Client: A phenylalanine stands out on the helical face of my target, a DUF1476 domain-containing protein from Bradyrhizobium.

The target sequence is MTTFDKREEAFEKKFALEADLKFKAEARGNRLFALWAAEQLGLTGDAAVAYAKEQLAAVFAEGGETAVIRKITGDFAAKGLNFTPDNIRIRWREFFAEALAQLKTGG

My starting nanobody, numbered sequentially, is QVQLQESGGGLVQAGESLRLSCAASGGDFILLIMGWFRQAPGKEREFVASINPRGRVTYAMDFVKGRFTISRDNSKNTLYLQMNSLKPEDTAVYYCAARDLFSDSDSEEDYEYWGQGTQVTVSS

Consultant: The structures and outcomes here are predictions, with no measurements behind them. Each variant is compared with the template, the best design so far. Initially, the nanobody's CDR1 lies against target Ala57 and Phe60, CDR2 meets that prominent Phe23, and CDR3 reaches Arg28 and Arg31.

Client: Does I33F/F102D improve binding?

Consultant: No, a large regression is predicted, with no reliable pose. Binder Ile33 normally touches target Phe23, while binder Phe102 lies against target Val49, Ala52 and Leu56. Crowding the first spot or burying charge in the second could be responsible.

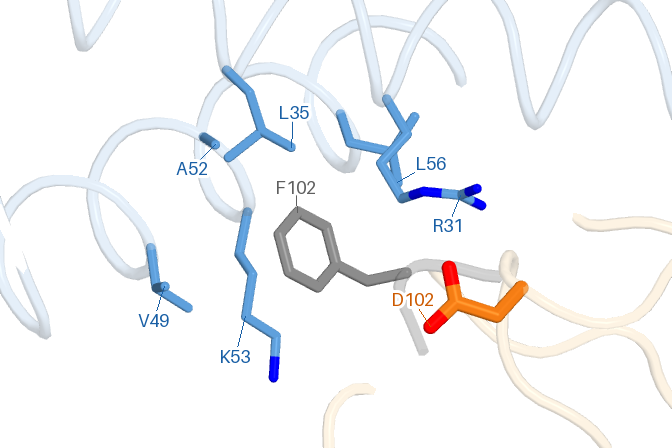
F102D overlaid on the earlier pose near target Arg31, Val49 and Leu56, with the old side chain gray, the new orange and target residues blue. In every panel, a dashed line is a polar contact in that particular model; the description keeps to bonds found in a majority of the models.

Client: Is R56Q/D106E worth making?

Consultant: Probably, yes. A binding gain is predicted, making this the template. Binder Gln56 in CDR2 grazes target Ala19 and Phe23, where arginine has no steady partner. In CDR3, Glu106 loses the aspartate's salt bridge to target Arg28. These contacts hardly explain the gain.

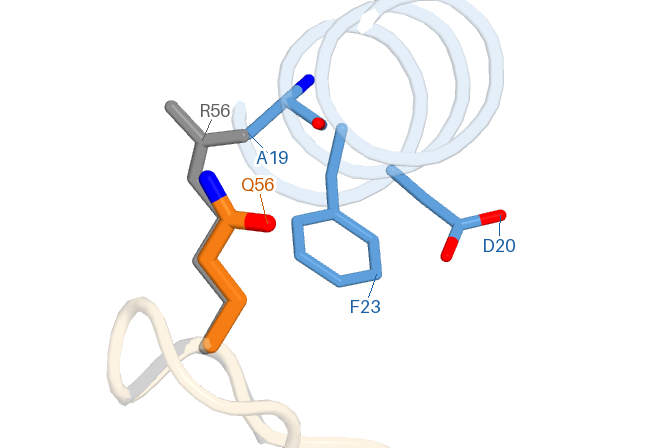
R56Q near target Ala19 and Phe23, with the old binder overlaid on the new pose.

Client: Up, down or flat after D28M/L101V?

Consultant: Predicted binding is up, and both carry forward. Binder Met28 brushes target Lys53 and Ala57, while Val101 keeps leucine's contacts with target Phe23, Ala27 and Phe60. Binder Phe102 shifts from target Leu35, Val49 and Ala52 toward Ala27, gaining a backbone hydrogen bond with Arg28. The smaller valine may let CDR3 settle, though neither mutation is tested alone.

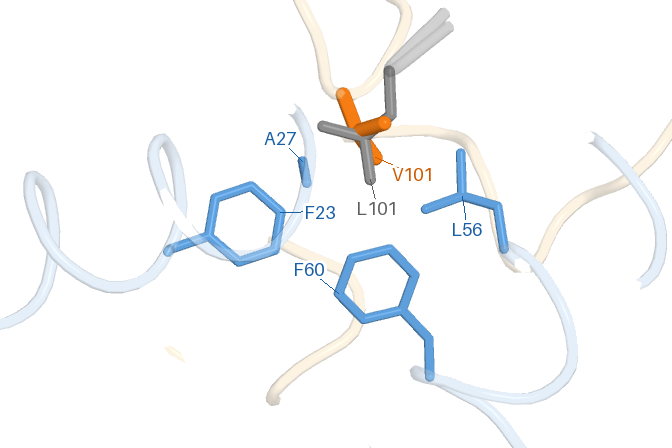
L101V among target Phe23, Ala27, Leu56 and Phe60.

Client: Is I30T/F102L an improvement?

Consultant: No, predicted binding is about the same, so the template stays. Binder Thr30 still touches target Phe60 and now hydrogen-bonds to Ala57's backbone. Binder Leu102 retains target Ala27, Arg28 and Arg31 but loses Leu56. A smaller hydrophobe seems tolerable there.

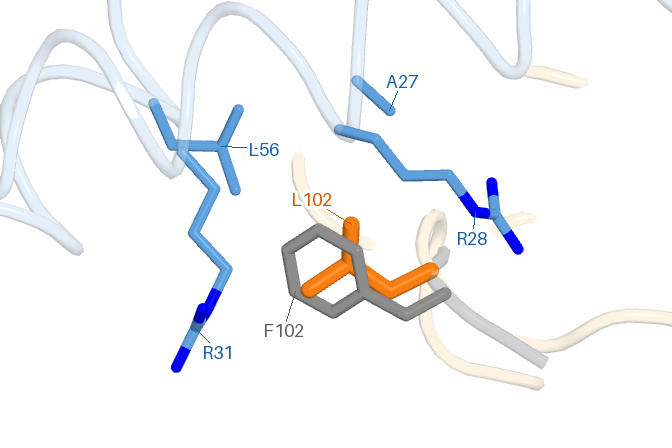
F102L beside target Ala27, Arg28, Arg31 and Leu56.

Client: Would F102L/D104Y pay off?

Consultant: Not for binding; no change is expected. Binder Leu102 again loses target Leu56. Binder Tyr104 trades the aspartate's salt bridge with target Arg28 for a hydrogen bond to Gly107's backbone, possibly an even exchange.

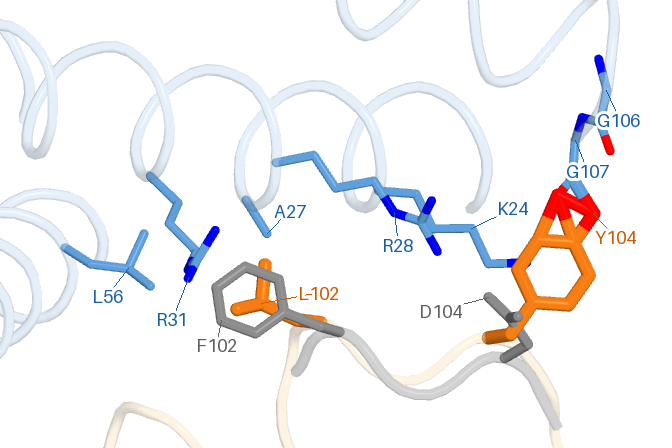
F102L/D104Y near target Lys24, Arg28, Leu56 and Gly107.

Client: Which way does I30T/D104Y go?

Consultant: Down, in the predictions. Binder Thr30 only skims target Ala57 and Phe60, and Tyr104 finds no steady partner. Binder Phe102 slips toward target Leu35 and Val49, losing Ala27 and Arg28. Each mutation appears in an earlier neutral variant, so context seems to matter.

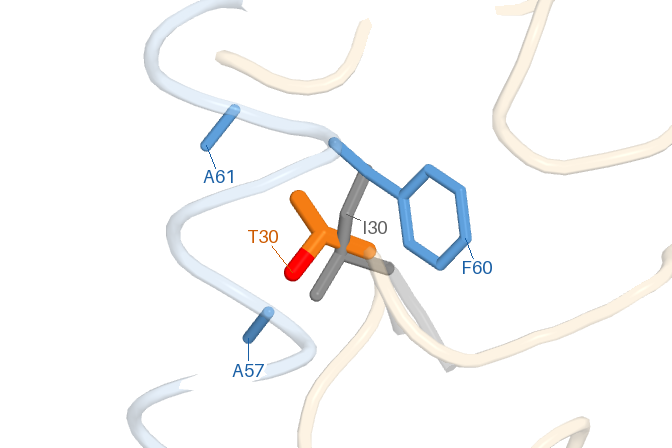
I30T beside target Ala57, Phe60 and Ala61.

Client: Does I30M/D104Y/E106N bind better?

Consultant: Yes, an improvement is predicted, and this becomes the template. Binder Met30 keeps target Ala57 and Phe60. Binder Tyr104 rests against target Arg28, replacing the salt bridge while preserving a backbone hydrogen bond with Lys24. Binder Asn106, like the glutamate, has no steady contact. Flexible methionine and a ring against arginine are plausible fits, but the credit is shared.

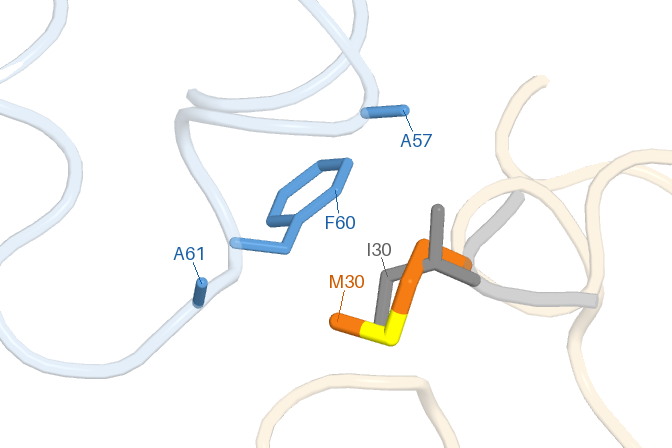
I30M beside target Ala57, Phe60 and Ala61.

Client: Is R54Y/S103T/Y104S worthwhile?

Consultant: Probably not; binding is predicted to fall. Binder Tyr54 keeps target Phe23 and Phe60, but arginine's salt bridge to Glu26 becomes a hydrogen bond. Binder Thr103 and Ser104 lose touch with target Lys24 and Arg28, and binder Phe102 loses its backbone hydrogen bond. Either loop could account for the drop.

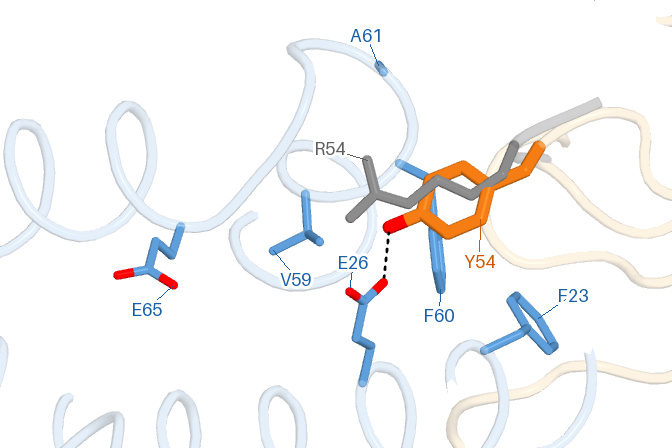
R54Y near target Phe23, Glu26 and Phe60.

Client: Up, down or flat with M30W/S103R?

Consultant: Down is the prediction. Binder Trp30 adds target Ala61, but binder Ile33 loses target Phe23, and binder Val101 loses target Ala27 and Phe60. Binder Arg103 gives up serine's light touch on target Lys24 and Arg28. Tryptophan's bulk or repulsion between positive charges may loosen the center.

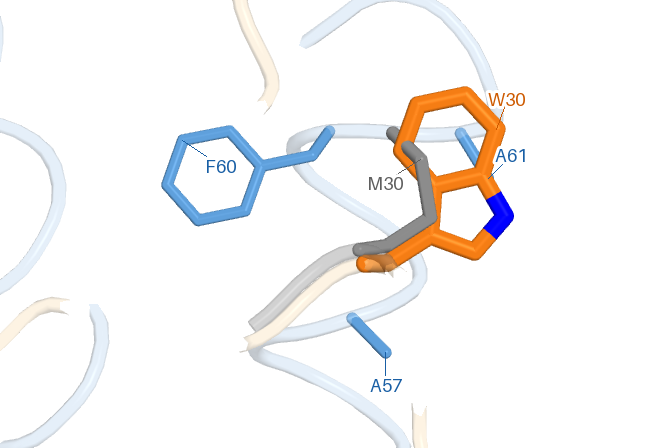
M30W beside target Ala57, Phe60 and Ala61.

Client: Does N52H/S103K improve things?

Consultant: No, predicted binding falls sharply, and no dependable pose emerges. Histidine may crowd target Phe23, which binder Asn52 touches, while binder Lys103 would bring positive charge near target Lys24 and Arg28.

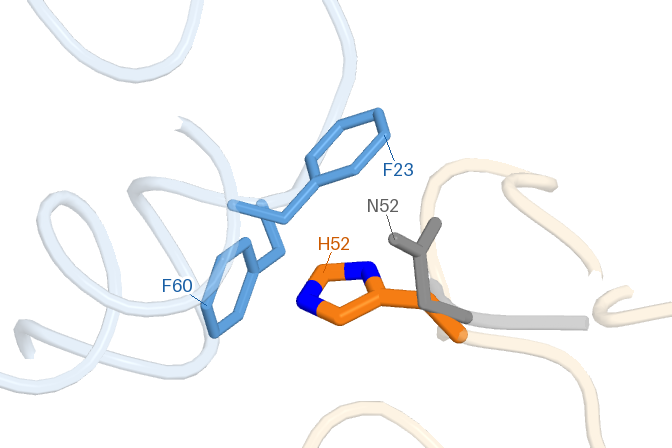
N52H near target Phe23 and Phe60.

Client: Is L31K/S103T worth a try?

Consultant: Probably not; a large binding loss is predicted, with the pose uncertain. Binder Leu31 nestles against target Lys53, Leu56 and Ala57, where lysine would put charge on a greasy patch beside another lysine. Binder Thr103 may contribute too.

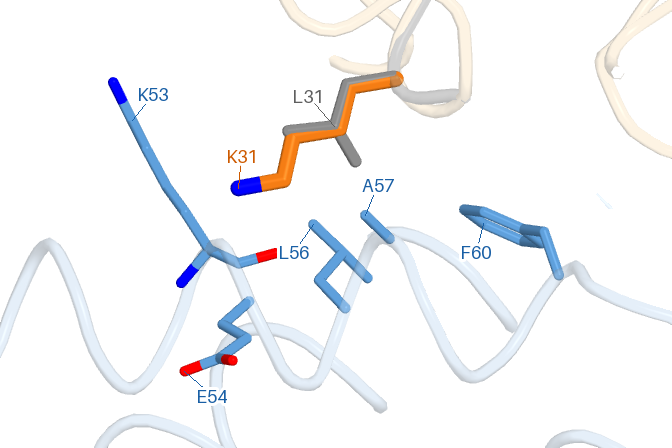
L31K overlaid on the earlier pose near target Lys53, Leu56 and Ala57.

Client: Where does F102D/Y104D take binding?

Consultant: Far down, as modelled. Binder Asp102 and Asp104 form salt bridges with target Arg31 and Arg28, respectively. But phenylalanine's contacts with target Ala27, Arg28 and Leu56 vanish, as do both positions' backbone hydrogen bonds. Exposed charge pairs apparently cannot replace that close fit.

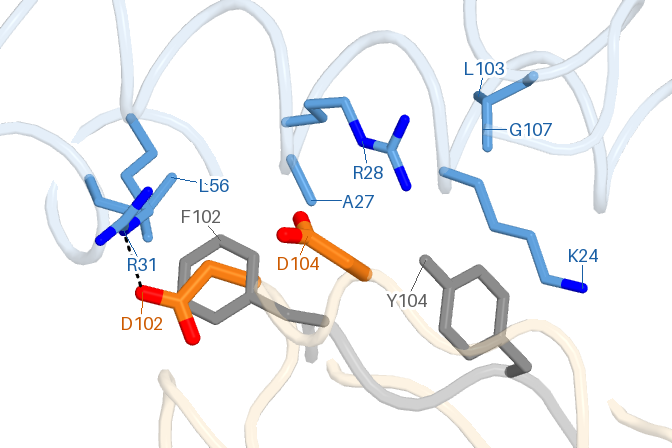
F102D/Y104D near target Ala27, Arg28, Arg31 and Leu56.

Client: Is M30I/V101L an improvement?

Consultant: No, restoring these starting residues gives a predicted regression. Both keep the same target partners, yet binder Phe102 shifts toward target Leu35, losing Ala27 and Arg28. That fits the idea that valine helps seat CDR3, without isolating it.

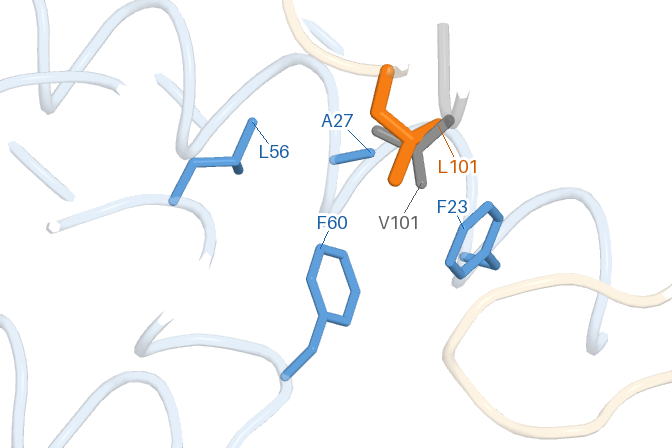
V101L among target Phe23, Ala27, Leu56 and Phe60.

Client: Would L31F/P53D/S103E be worth it?

Consultant: Probably not; predicted binding plunges, leaving no trustworthy pose. Aspartate replaces binder Pro53, which sits against target Phe23 and Phe60, an unpromising home for charge. Binder Phe31 might also crowd target Leu56, and the effect of binder Glu103 is unclear.

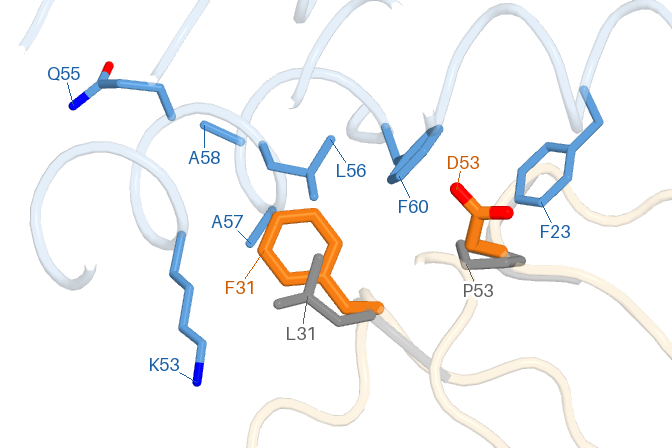
L31F/P53D overlaid on the earlier pose near target Phe23, Leu56, Ala57 and Phe60.

Client: Up, down or flat for L31V/F102Y?

Consultant: Predicted binding is steeply down. The shorter binder Val31 loses target Lys53, and binder Tyr102 loses target Ala27 while keeping Arg28, Arg31 and Leu56. Burying a hydroxyl could be costly, but these modest contact changes don't explain so large a fall.

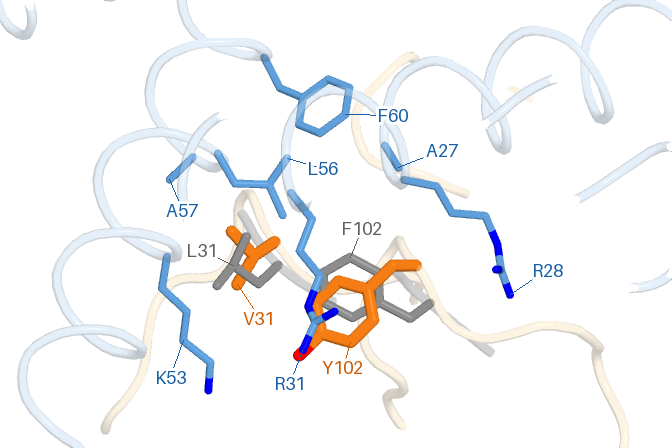
L31V/F102Y near target Ala27, Arg31, Lys53 and Leu56.

Client: Does M30L/P53F improve binding?

Consultant: No, a large regression is predicted, in a different pose. Binder Leu30 has no steady contact, and binder Phe53 lands on target Gly45 and Val49, away from Phe23 and Phe60. The original site may need proline's compact, rigid shape.

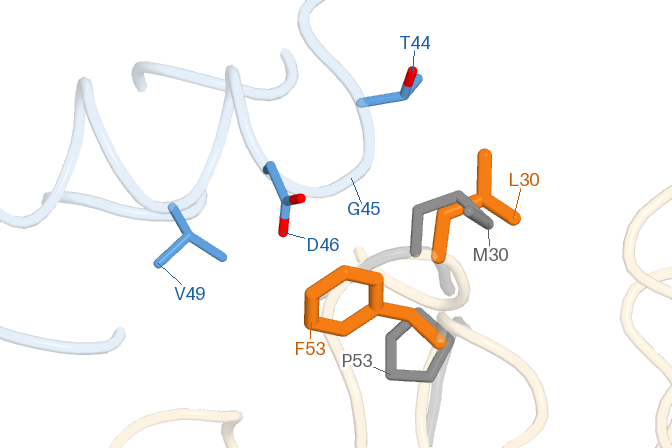
M30L/P53F with target Gly45 and Val49, the old binder overlaid on the new pose.

Client: Is P53A/V101T worth making?

Consultant: Probably not; binding is predicted to fall heavily, with no convincing pose. Binder Pro53 and Val101 both touch target Phe23 and Phe60. Alanine removes surface and rigidity, while threonine adds polarity, and either could undermine that hydrophobic center.

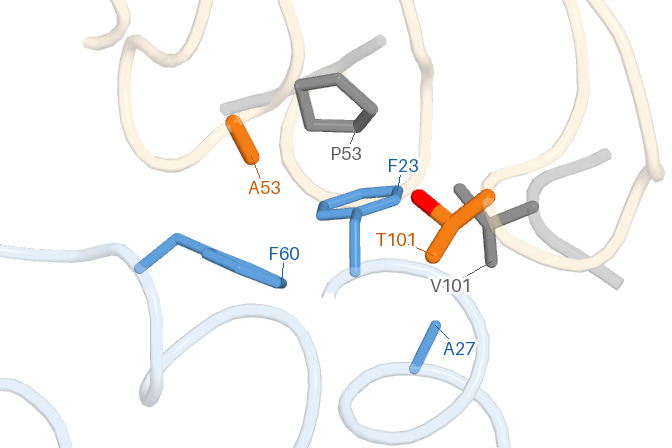
P53A/V101T near target Phe23, Ala27 and Phe60.

Client: Which design is best overall?

Consultant: The template carrying D28M/I30M/R56Q/L101V/D104Y/D106N. It is predicted to bind far better than the start, with a confidently modelled interface.

Its sequence is QVQLQESGGGLVQAGESLRLSCAASGGMFMLLIMGWFRQAPGKEREFVASINPRGQVTYAMDFVKGRFTISRDNSKNTLYLQMNSLKPEDTAVYYCAARDVFSYSNSEEDYEYWGQGTQVTVSS

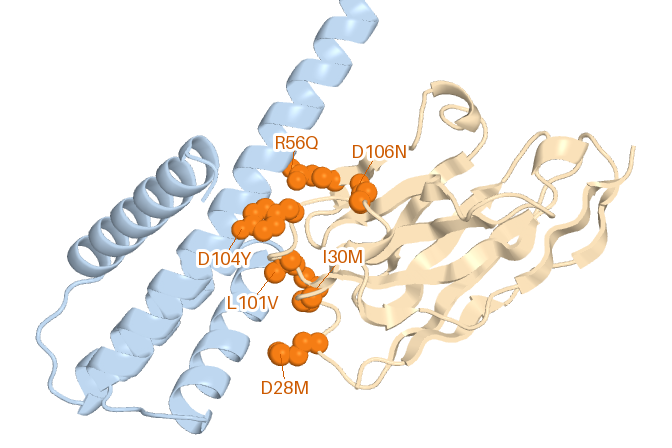
The final complex, target pale blue and binder pale orange, with side chains that differ from the start as orange spheres.

Client: What does this target want from a binder?

Consultant: The predictions favor compact, mostly nonpolar side chains around target Phe23 and Phe60, supplied by binder Pro53, Val101, Ile33 and Asn52, with binder Arg54 pairing with target Glu26. In CDR1, they favor Leu31 against target Leu56 and Ala57, with flexible Met28 and Met30 alongside. In CDR3, they favor Phe102 between target Ala27, Arg31 and Leu56, though leucine seems tolerated, then a small Ser103 and Tyr104 against target Arg28.

They disfavor charge at binder positions 31, 53, 102 and 103, added bulk at 33, 52 and 53, tryptophan at 30, and trading hydrophobic contact for salt bridges. Because the mutations come in groups, each single-position preference remains an inference.